User: The target is a bacterial transposase IS200-like domain-containing protein: MTLKRTSHCVYEAKYHMVWCPKYRKKILIGEIQRRLKEIFQEIASQFSFEIEECVVAEDHVHILISFPPWYSVSKVVGILKSISGSIIFKEFPQIKRKLWAGHLWEEGYFFRTVGEQVTDDVIKKYIKHHSYSQEQLTLFNS

The starting design is a 79-residue minibinder: GEEERRRERRRRVERNMRIAEAGGREYVRRTPRPGMTEEDIEYRQYAYALAFLLGMAQDPEERAEAFREYRRMQEEARQ

The predicted pose of the binder on its target:
């Protein structure tokens, strides 16, 4: 759903966002899963995001979220990943043995607007468009 | 009915898995990183395929089925 504007209001779209841990090392388990859900909610409160659903599984994160229109999707994902990673490394320093390079999250992610059905063509177009964007982001964030 | 709905969901999940896997391989091919091991490349392919697959699901029930089927397929491939 695309944001719509009038002279008096701004419509917020909702997004499904999915991303994964940087490495297959079973970090997102037990207390870390519970804490991550809390951390994402804390971030949302700080930045005026609204999280409707948050799933932290062993191998992925899925978030249903909306946010003010002056944030891009990439900015919101960057805020969520950066702050959550920082807090997790601080509160669970033992994971540095497995993640000594200092990265909790894989750089890439997938997102879609709520309410639109995803077809084969949508996925293909997404890969084509965002592989160039993600390549640029990786160069800046690595 | 209910049985036809279950069959439709299963067909979507199977199709989406093929698309997601192809998508994961293509995404990783387009975003190479120097110094990655074969294991790192395989994990990235897995991670992006999983993100696409779970993002394609129409509802929580389909997402859960897709997740279970994808994990099962990956375990078999690693044998």
């Amino acid at each position: 759903m695309t944001l719509k504007r009038t002279s008096h209001c701004v419509y917020e779209a909702k997004y499904h966002m999915v991303w994964c841990p940087k490495y297959r090392k079973k970090i997102l388990i037990g207390e870390i899963q519970r804490r991550l859900k809390e951390i994402f909610q804390e971030i949302a409160s700080q930045f005026s995001f609204e999280i409707e659903e948050c799933v932290v599984a062993e191998d992925h994160v899925h978030i249903l979220i909306s946010f003010p229109p002056w944030y891009s999707v990439s900015k919101v994902v960057g805020i969520l990943k950066s702050i959550s990673g920082s807090i997790i490394f601080k509160e669970f320093p033992q994971i540095k043995r497995k993640l000594w390079a200092g990265h909790l999250w894989e750089e890439g992610y997938f997102f879609r607007t709520v309410g639109e059905q995803v077809t084969d063509d949508v996925i293909k177009k997404y890969i084509k468009h965002h592989s160039y964007s993600q390549e640029q982001l990786t160069l800046f964030n690595s | 009915g209910e049985e036809e709905r279950r069959r439709e969901r299963r067909r979507r999940v199977e199709r989406n898995m093929r698309i997601a896997e192809a998508g994961g391989r293509e995404y990783v091919r387009r975003t190479p990183r120097p110094g990655m091991t074969e294991e790192d490349i395989e994990y990235r392919q897995y991670a992006y395929a999983l993100a696409f697959l779970l993002g394609m699901a129409q509802d929580p029930e389909e997402r859960a089925e897709a997740f279970r089927e994808y994990r099962r397929m990956q375990e078999e491939a690693r044998q």

Where does it sit?

Advisor: Binder helix 2 lies across target strands and loops around Val18, Cys20, His60 and Phe110. Helix 1 meets the target helix carrying Ile123 and Ile127, while helix 3 faces target Glu53 and Asp59. All structures and binding effects here are computational predictions, not measurements. Each design is compared with the reference, the best so far, initially the starting sequence.

User: How does Thr31Asn fare?

Advisor: The calculation disfavors it. Thr31, in the binder loop after helix 1, rests against target Ser131. The variant cannot be placed reliably, so what asparagine does there is unclear.

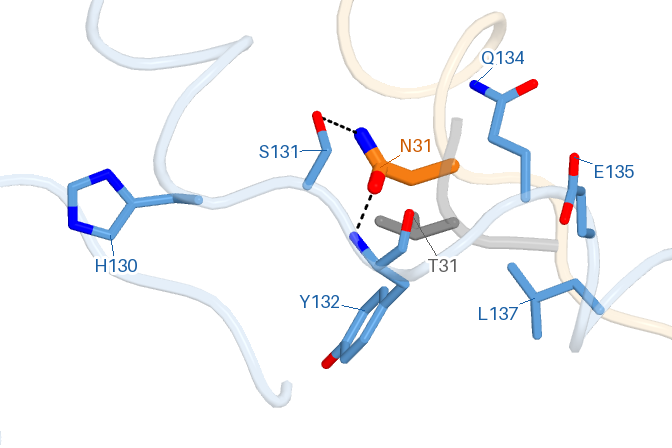
Thr31Asn near target Ser131 and Tyr132, with the old side chain gray, the new one orange and target residues blue. In every panel, a dashed line is a polar contact in that particular model; only those that persist from model to model count as bonds in the text.

User: What about Ile19Phe + Tyr27Gly + Arg30Tyr?

Advisor: It is strongly disfavored. These helix 1 positions normally meet target Asp120, Ile123, Ile127, Lys128 and Ser131. No dependable pose emerges. Glycine may loosen the helix and the new rings may crowd it, but their effects cannot be separated.

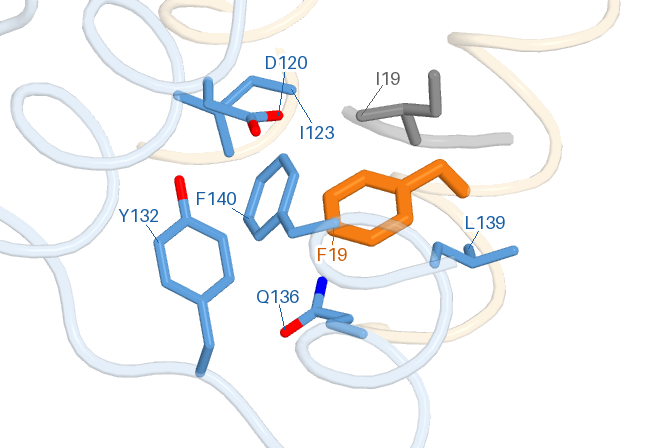
Ile19Phe near target Asp120 and Ile123.

User: And Tyr43Phe + Ala47Phe + Arg78Asp?

Advisor: The calculation heavily disfavors it, leaving the pose uncertain. On helix 2, phenylalanine at 43 lacks the hydroxyl to hydrogen-bond with the backbone of target Pro21, and at 47 it may be too large beside target Cys20. The helix 3 edit reverses a charge near target Arg24.

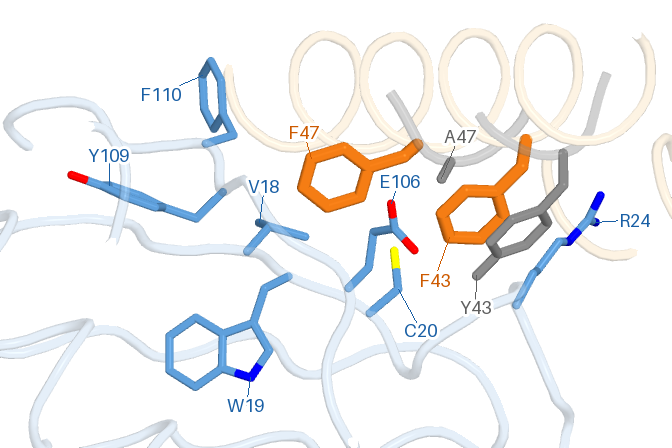
Tyr43Phe + Ala47Phe near target Cys20 and Arg24.

User: What does Ile19Met + Phe52Asp + Phe67Asn do?

Advisor: It is strongly disfavored, with no trustworthy placement. Binder Phe52 nestles among target Phe110, Tyr126 and Ile127, where burying a charge is probably costly. Losing the binder's Phe67 ring against target Asp59 and His60, or altering helix 1, could also contribute.

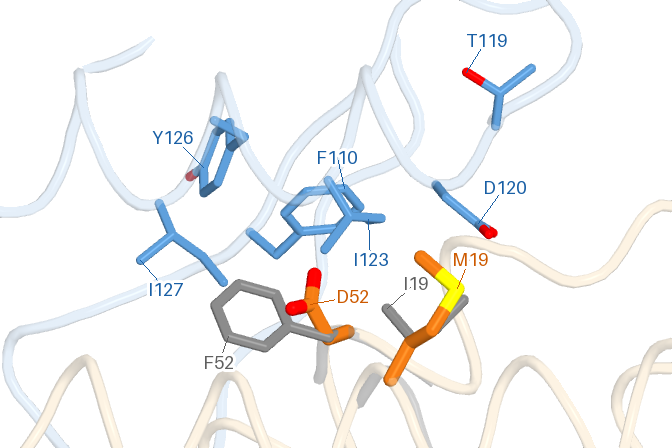
Phe52Asp + Ile19Met, overlaid on the reference pose, near target Phe110, Ile123 and Tyr126.

User: How about Arg78Glu?

Advisor: It is disfavored. Binder Arg78 lies near the similarly charged target Arg24, so an acid might be expected to help. The variant's pose is unresolved, and the contacts do not explain the result.

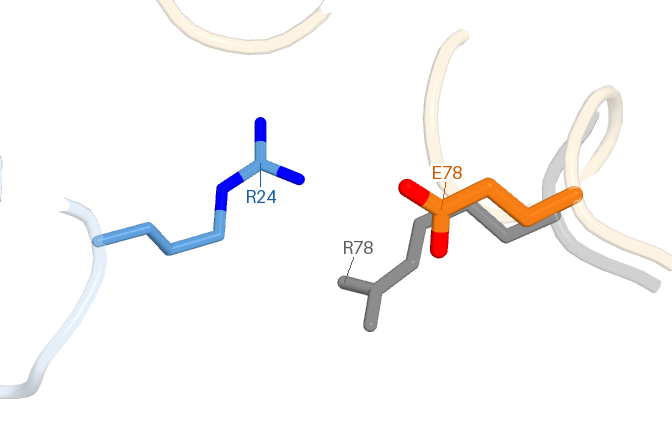
Arg78Glu, overlaid on the reference pose, beside target Arg24.

User: And Tyr46Arg?

Advisor: The calculation disfavors it sharply. Tyr46 on helix 2 leans on target Arg24 and hydrogen-bonds to target Asp59. Arginine may be repelled by Arg24, though there is no reliable structure to confirm that.

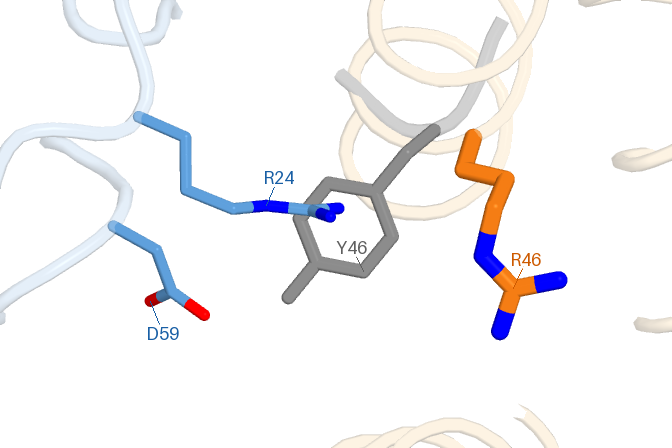
Tyr46Arg, overlaid on the reference pose, with target Arg24 and Asp59.

User: What happens with Ala47Arg + Arg63Tyr + Phe67Tyr?

Advisor: It is strongly disfavored, and its placement is uncertain. Arginine may not fit where alanine meets target Cys20, and helix 3 gives up Arg63's salt bridge to target Glu53 while adding a hydroxyl near target Asp59. No single edit can be blamed.

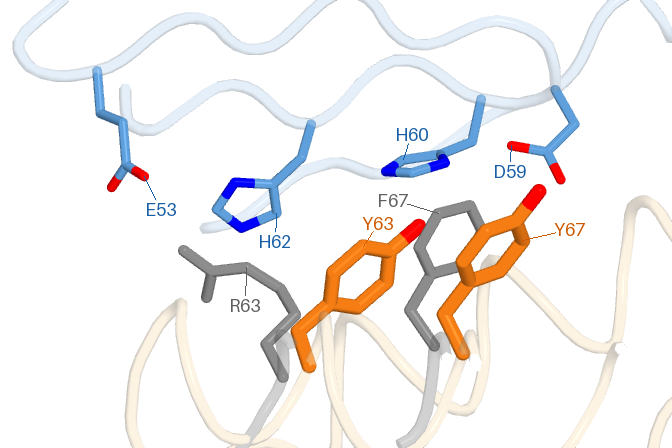
Phe67Tyr + Arg63Tyr, overlaid on the reference pose, near target Glu53, Asp59 and His62.

User: What about Ala22Val + Thr31Asn + Ala51Gln?

Advisor: The calculation favors it, and all three edits enter the reference. On helix 2, Ala51 reaches only target Val18, whereas glutamine also reaches Trp19, Cys20 and Tyr109, apparently filling spare room. The pose shifts: on helix 1, Val22 gains contact with target Glu135, Gln136 and Leu139, while binder Asn31 lets go of target Ser131. The credit belongs to the set.

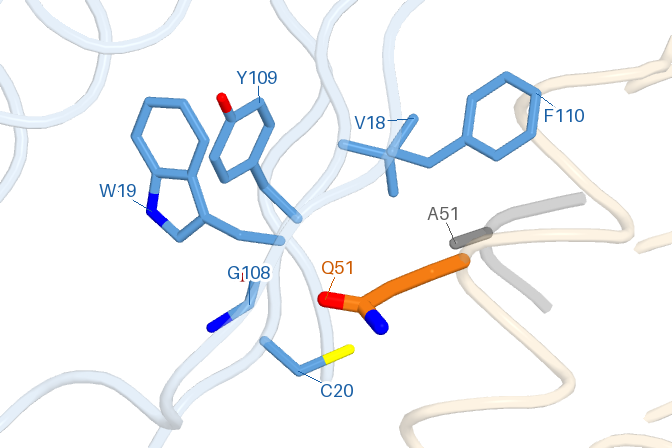
Ala51Gln among target Val18, Trp19, Cys20 and Tyr109.

User: And Tyr46Ala + Gln51Asp + Met56Val?

Advisor: It is heavily disfavored, without a credible pose. Alanine cannot keep the hydrogen bond to target Asp59, aspartate brings charge into a largely nonpolar pocket, and valine may fall short of methionine's reach to target Phe110, Val118, Ile123 and Tyr126. Any of these could matter.

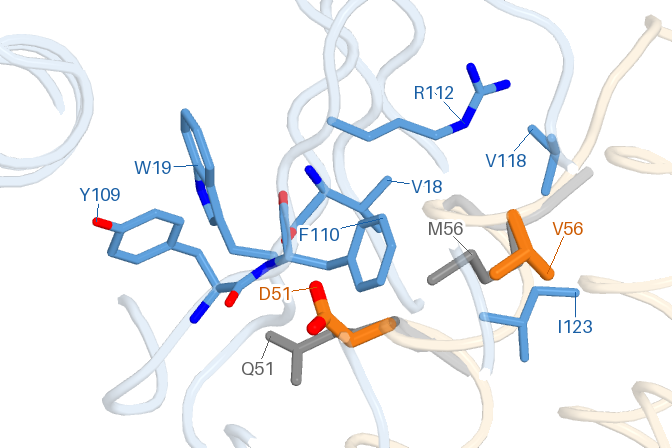
Gln51Asp + Met56Val, overlaid on the reference pose, near target Val18, Phe110 and Val118.

User: How does Tyr43Arg do?

Advisor: The calculation strongly disfavors it. The tyrosine lies along the target loop from Pro21 to Arg24. The new pose is uncertain, but a positive charge probably suits target Lys22 and Arg24 less well than a neutral ring.

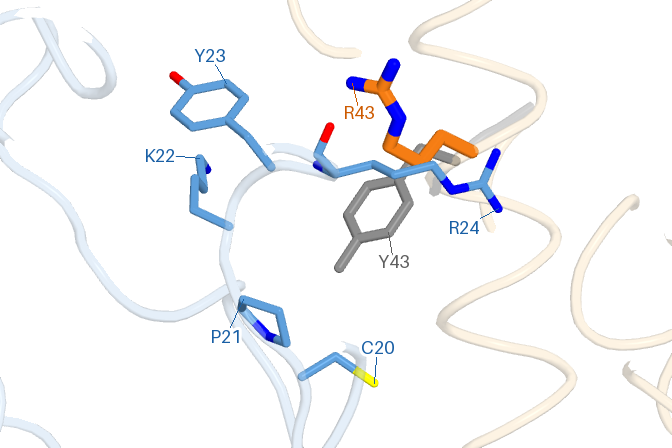
Tyr43Arg, overlaid on the reference pose, beside target Pro21 through Arg24.

User: And Arg15Glu?

Advisor: It is disfavored. Arg15 on helix 1 forms a salt bridge with target Asp120 and touches target Phe140. Glutamate holds no lasting contact and the binder shifts, plausibly because that charge pairing is gone.

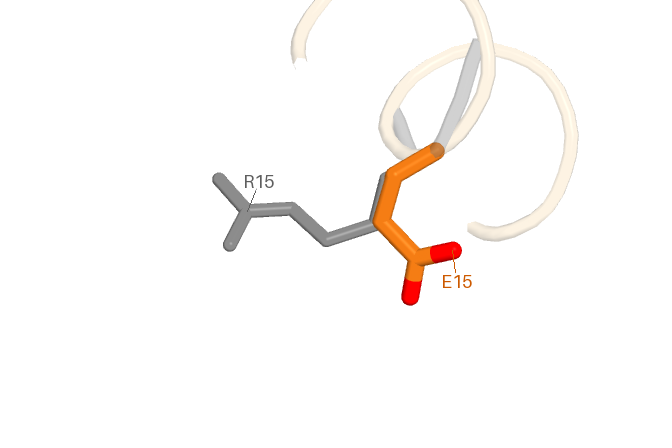
Arg15Glu, with the old binder overlaid on the new pose and no target residue close enough to draw.

User: What about Arg15Glu + Gln51Ala + Phe52Tyr?

Advisor: It is disfavored by a wide margin and cannot be positioned with confidence. Besides that charge reversal, it shortens the side chain in the target's Val18 pocket and adds a hydroxyl near target Tyr126. These costs may accumulate.

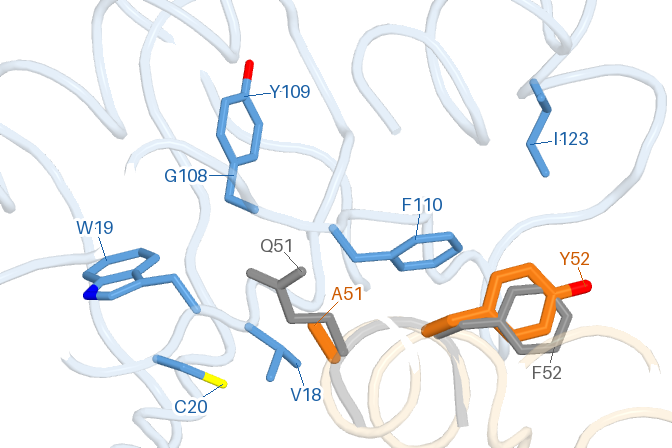
Gln51Ala + Phe52Tyr near target Val18, Tyr109 and Phe110.

User: How about Arg71Gly?

Advisor: The calculation strongly disfavors it. Arg71 only grazes target Asp59 in the reference, which hardly explains so large an effect. Glycine may destabilize helix 3 or remove a longer-range attraction; the variant's pose is unsettled.

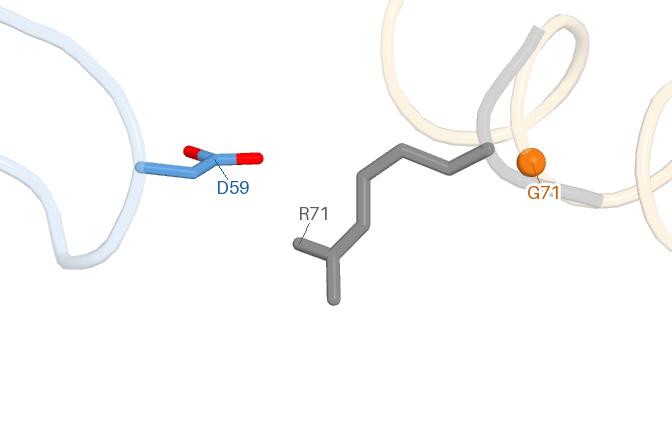
Arg71Gly beside target Asp59.

User: And Val22Tyr + Arg30Glu + Gln58Leu?

Advisor: It is heavily disfavored. The pose shifts, and binder Tyr22 keeps none of valine's contacts. Binder positions 30 and 58 lose hydrogen bonds to the backbones of target Tyr132 and Val118, respectively, leaving only glancing touches. The losses may act together.

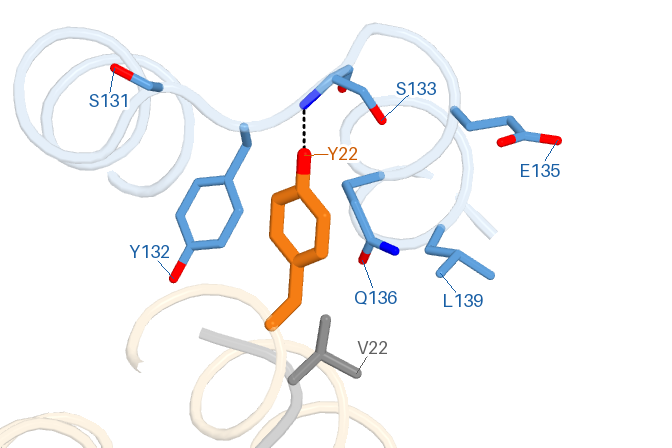
Val22Tyr near target Glu135, Gln136 and Leu139.

User: What does Glu26Tyr do?

Advisor: It is strongly disfavored. On helix 1, Glu26 touches target Ser133 near the like-charged Glu135, while tyrosine meets target Ser131 and Tyr132. The binder shifts, and its Arg15 and Ile19 lose target Phe140 and Gln136, which may outweigh any relief from repulsion.

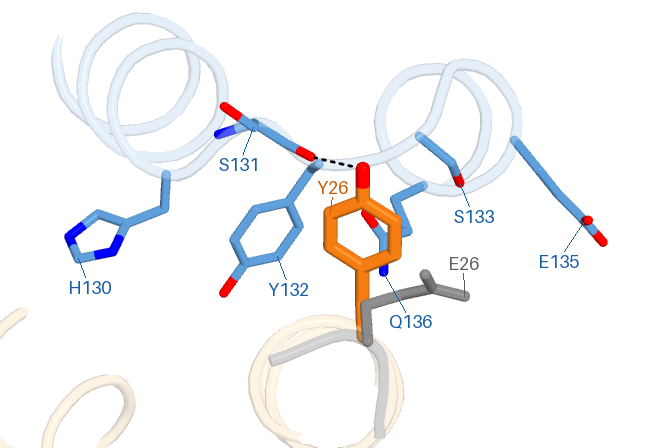
Glu26Tyr near target Ser131, Tyr132 and Ser133.

User: And Arg63Gln?

Advisor: The calculation disfavors it sharply. Glutamine stays against target His62, adds a hydrogen bond to it and removes a like charge near target Arg112, so local contacts do not explain this. Weaker attraction to target Glu53, or contacts lost along helix 1, might.

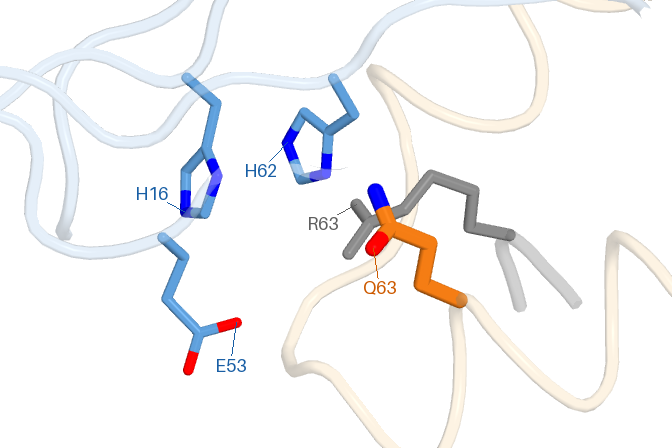
Arg63Gln with target His16, Glu53 and His62.

User: What about Asn16Val + Tyr43Gly + Gln51Met?

Advisor: It is strongly disfavored. Binder Gly43 merely brushes target Tyr23, losing tyrosine's hydrogen bond and broad loop contact. In the shifted pose, position 16 on helix 1 loses a faint touch on target Ile123, while Met51 adds target Gly108. The missing ring is a plausible cause, though not isolated.

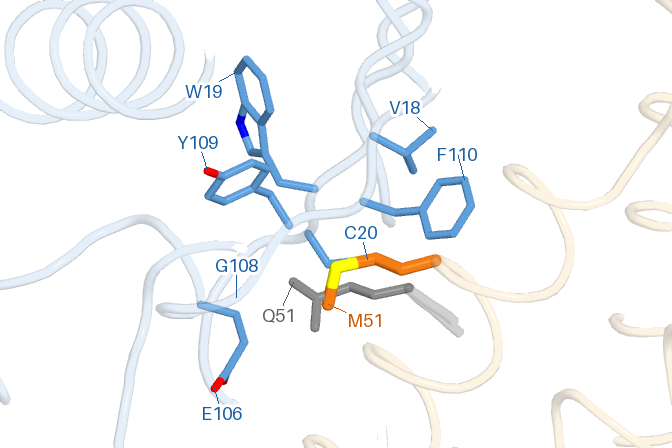
Gln51Met near target Val18, Gly108 and Tyr109.

User: And Gln51Met alone?

Advisor: It is favored by the calculation and joins the reference. Methionine keeps target Val18, Trp19, Cys20 and Tyr109 and adds Gly108; its flexible, nonpolar chain probably suits this pocket better than an amide. Helix 1 resettles against target Asp120, Tyr126 and Ile127, giving up Arg15's salt bridge. The previous design's loss therefore points to Asn16Val, Tyr43Gly or both.

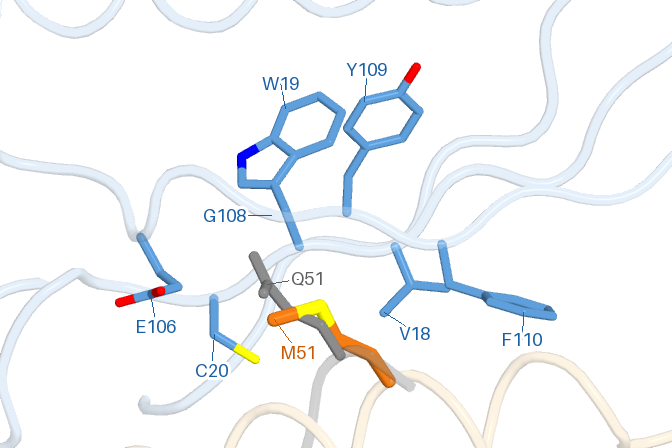
Gln51Met among target Trp19, Cys20 and Gly108.

User: How does Phe67Tyr fare?

Advisor: The calculation favors it, so it is carried forward. The helix 3 ring still rests against target Asp59 and His60, and its hydroxyl now hydrogen-bonds to Asp59. That likely explains the gain, although binder Tyr27 loses a hydrogen bond to target His130. The earlier combination containing this edit probably suffers from its other two.

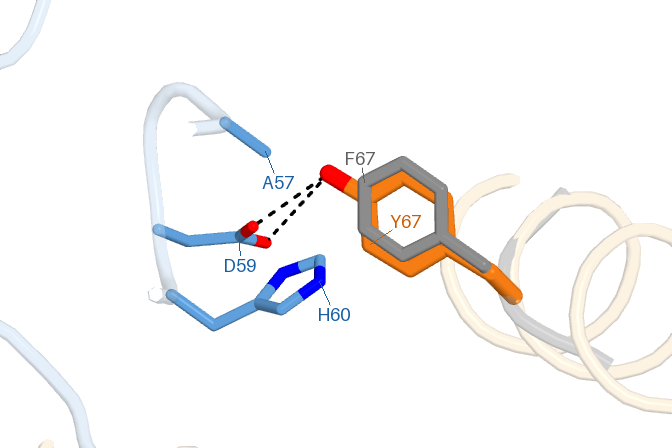
Phe67Tyr beside target Asp59 and His60.

User: Which design is best overall, and what does this target want?

Advisor: The best carries Ala22Val + Thr31Asn + Ala51Met + Phe67Tyr. It is strongly favored over the start, with a confidently predicted interface: GEEERRRERRRRVERNMRIAEVGGREYVRRNPRPGMTEEDIEYRQYAYALMFLLGMAQDPEERAEAYREYRRMQEEARQ

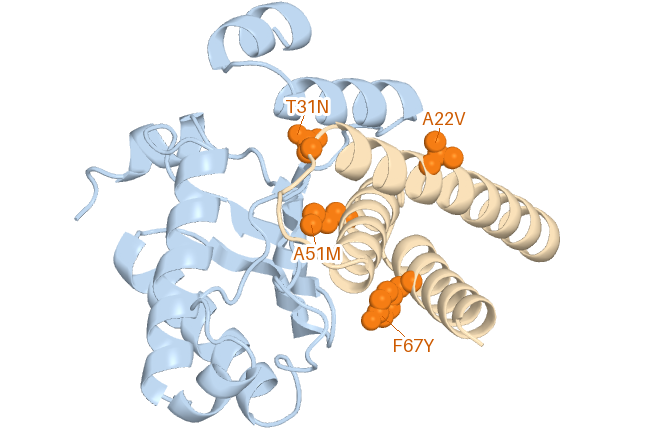
The whole complex, with the target pale blue, the binder pale orange and side chains that differ from the start as orange spheres.

The predictions favor a nonpolar core on binder helix 2: methionine at 51 between target Val18 and Tyr109, phenylalanine at 52 against target Phe110 and Tyr126, and probably a small residue at 47 beside target Cys20. Around it, they favor tyrosines that combine ring contact with a hydrogen bond: 43 to the target's Pro21 backbone, and 46 and 67 to target Asp59.

They also favor keeping binder Arg63 and Arg71, which pair with target Glu53 and Asp59 in the final model. Binder Arg33, Arg44 and Tyr48 engage target Glu106 but are untested, and the separate value of Val22 and Asn31 is unproven.

The predictions argue against arginine in place of the tyrosines near target Arg24 and, less certainly, against acids in the core and glycine in the helices. Removing an apparent charge repulsion, as at binder positions 26, 63 and 78, is not enough to improve predicted binding.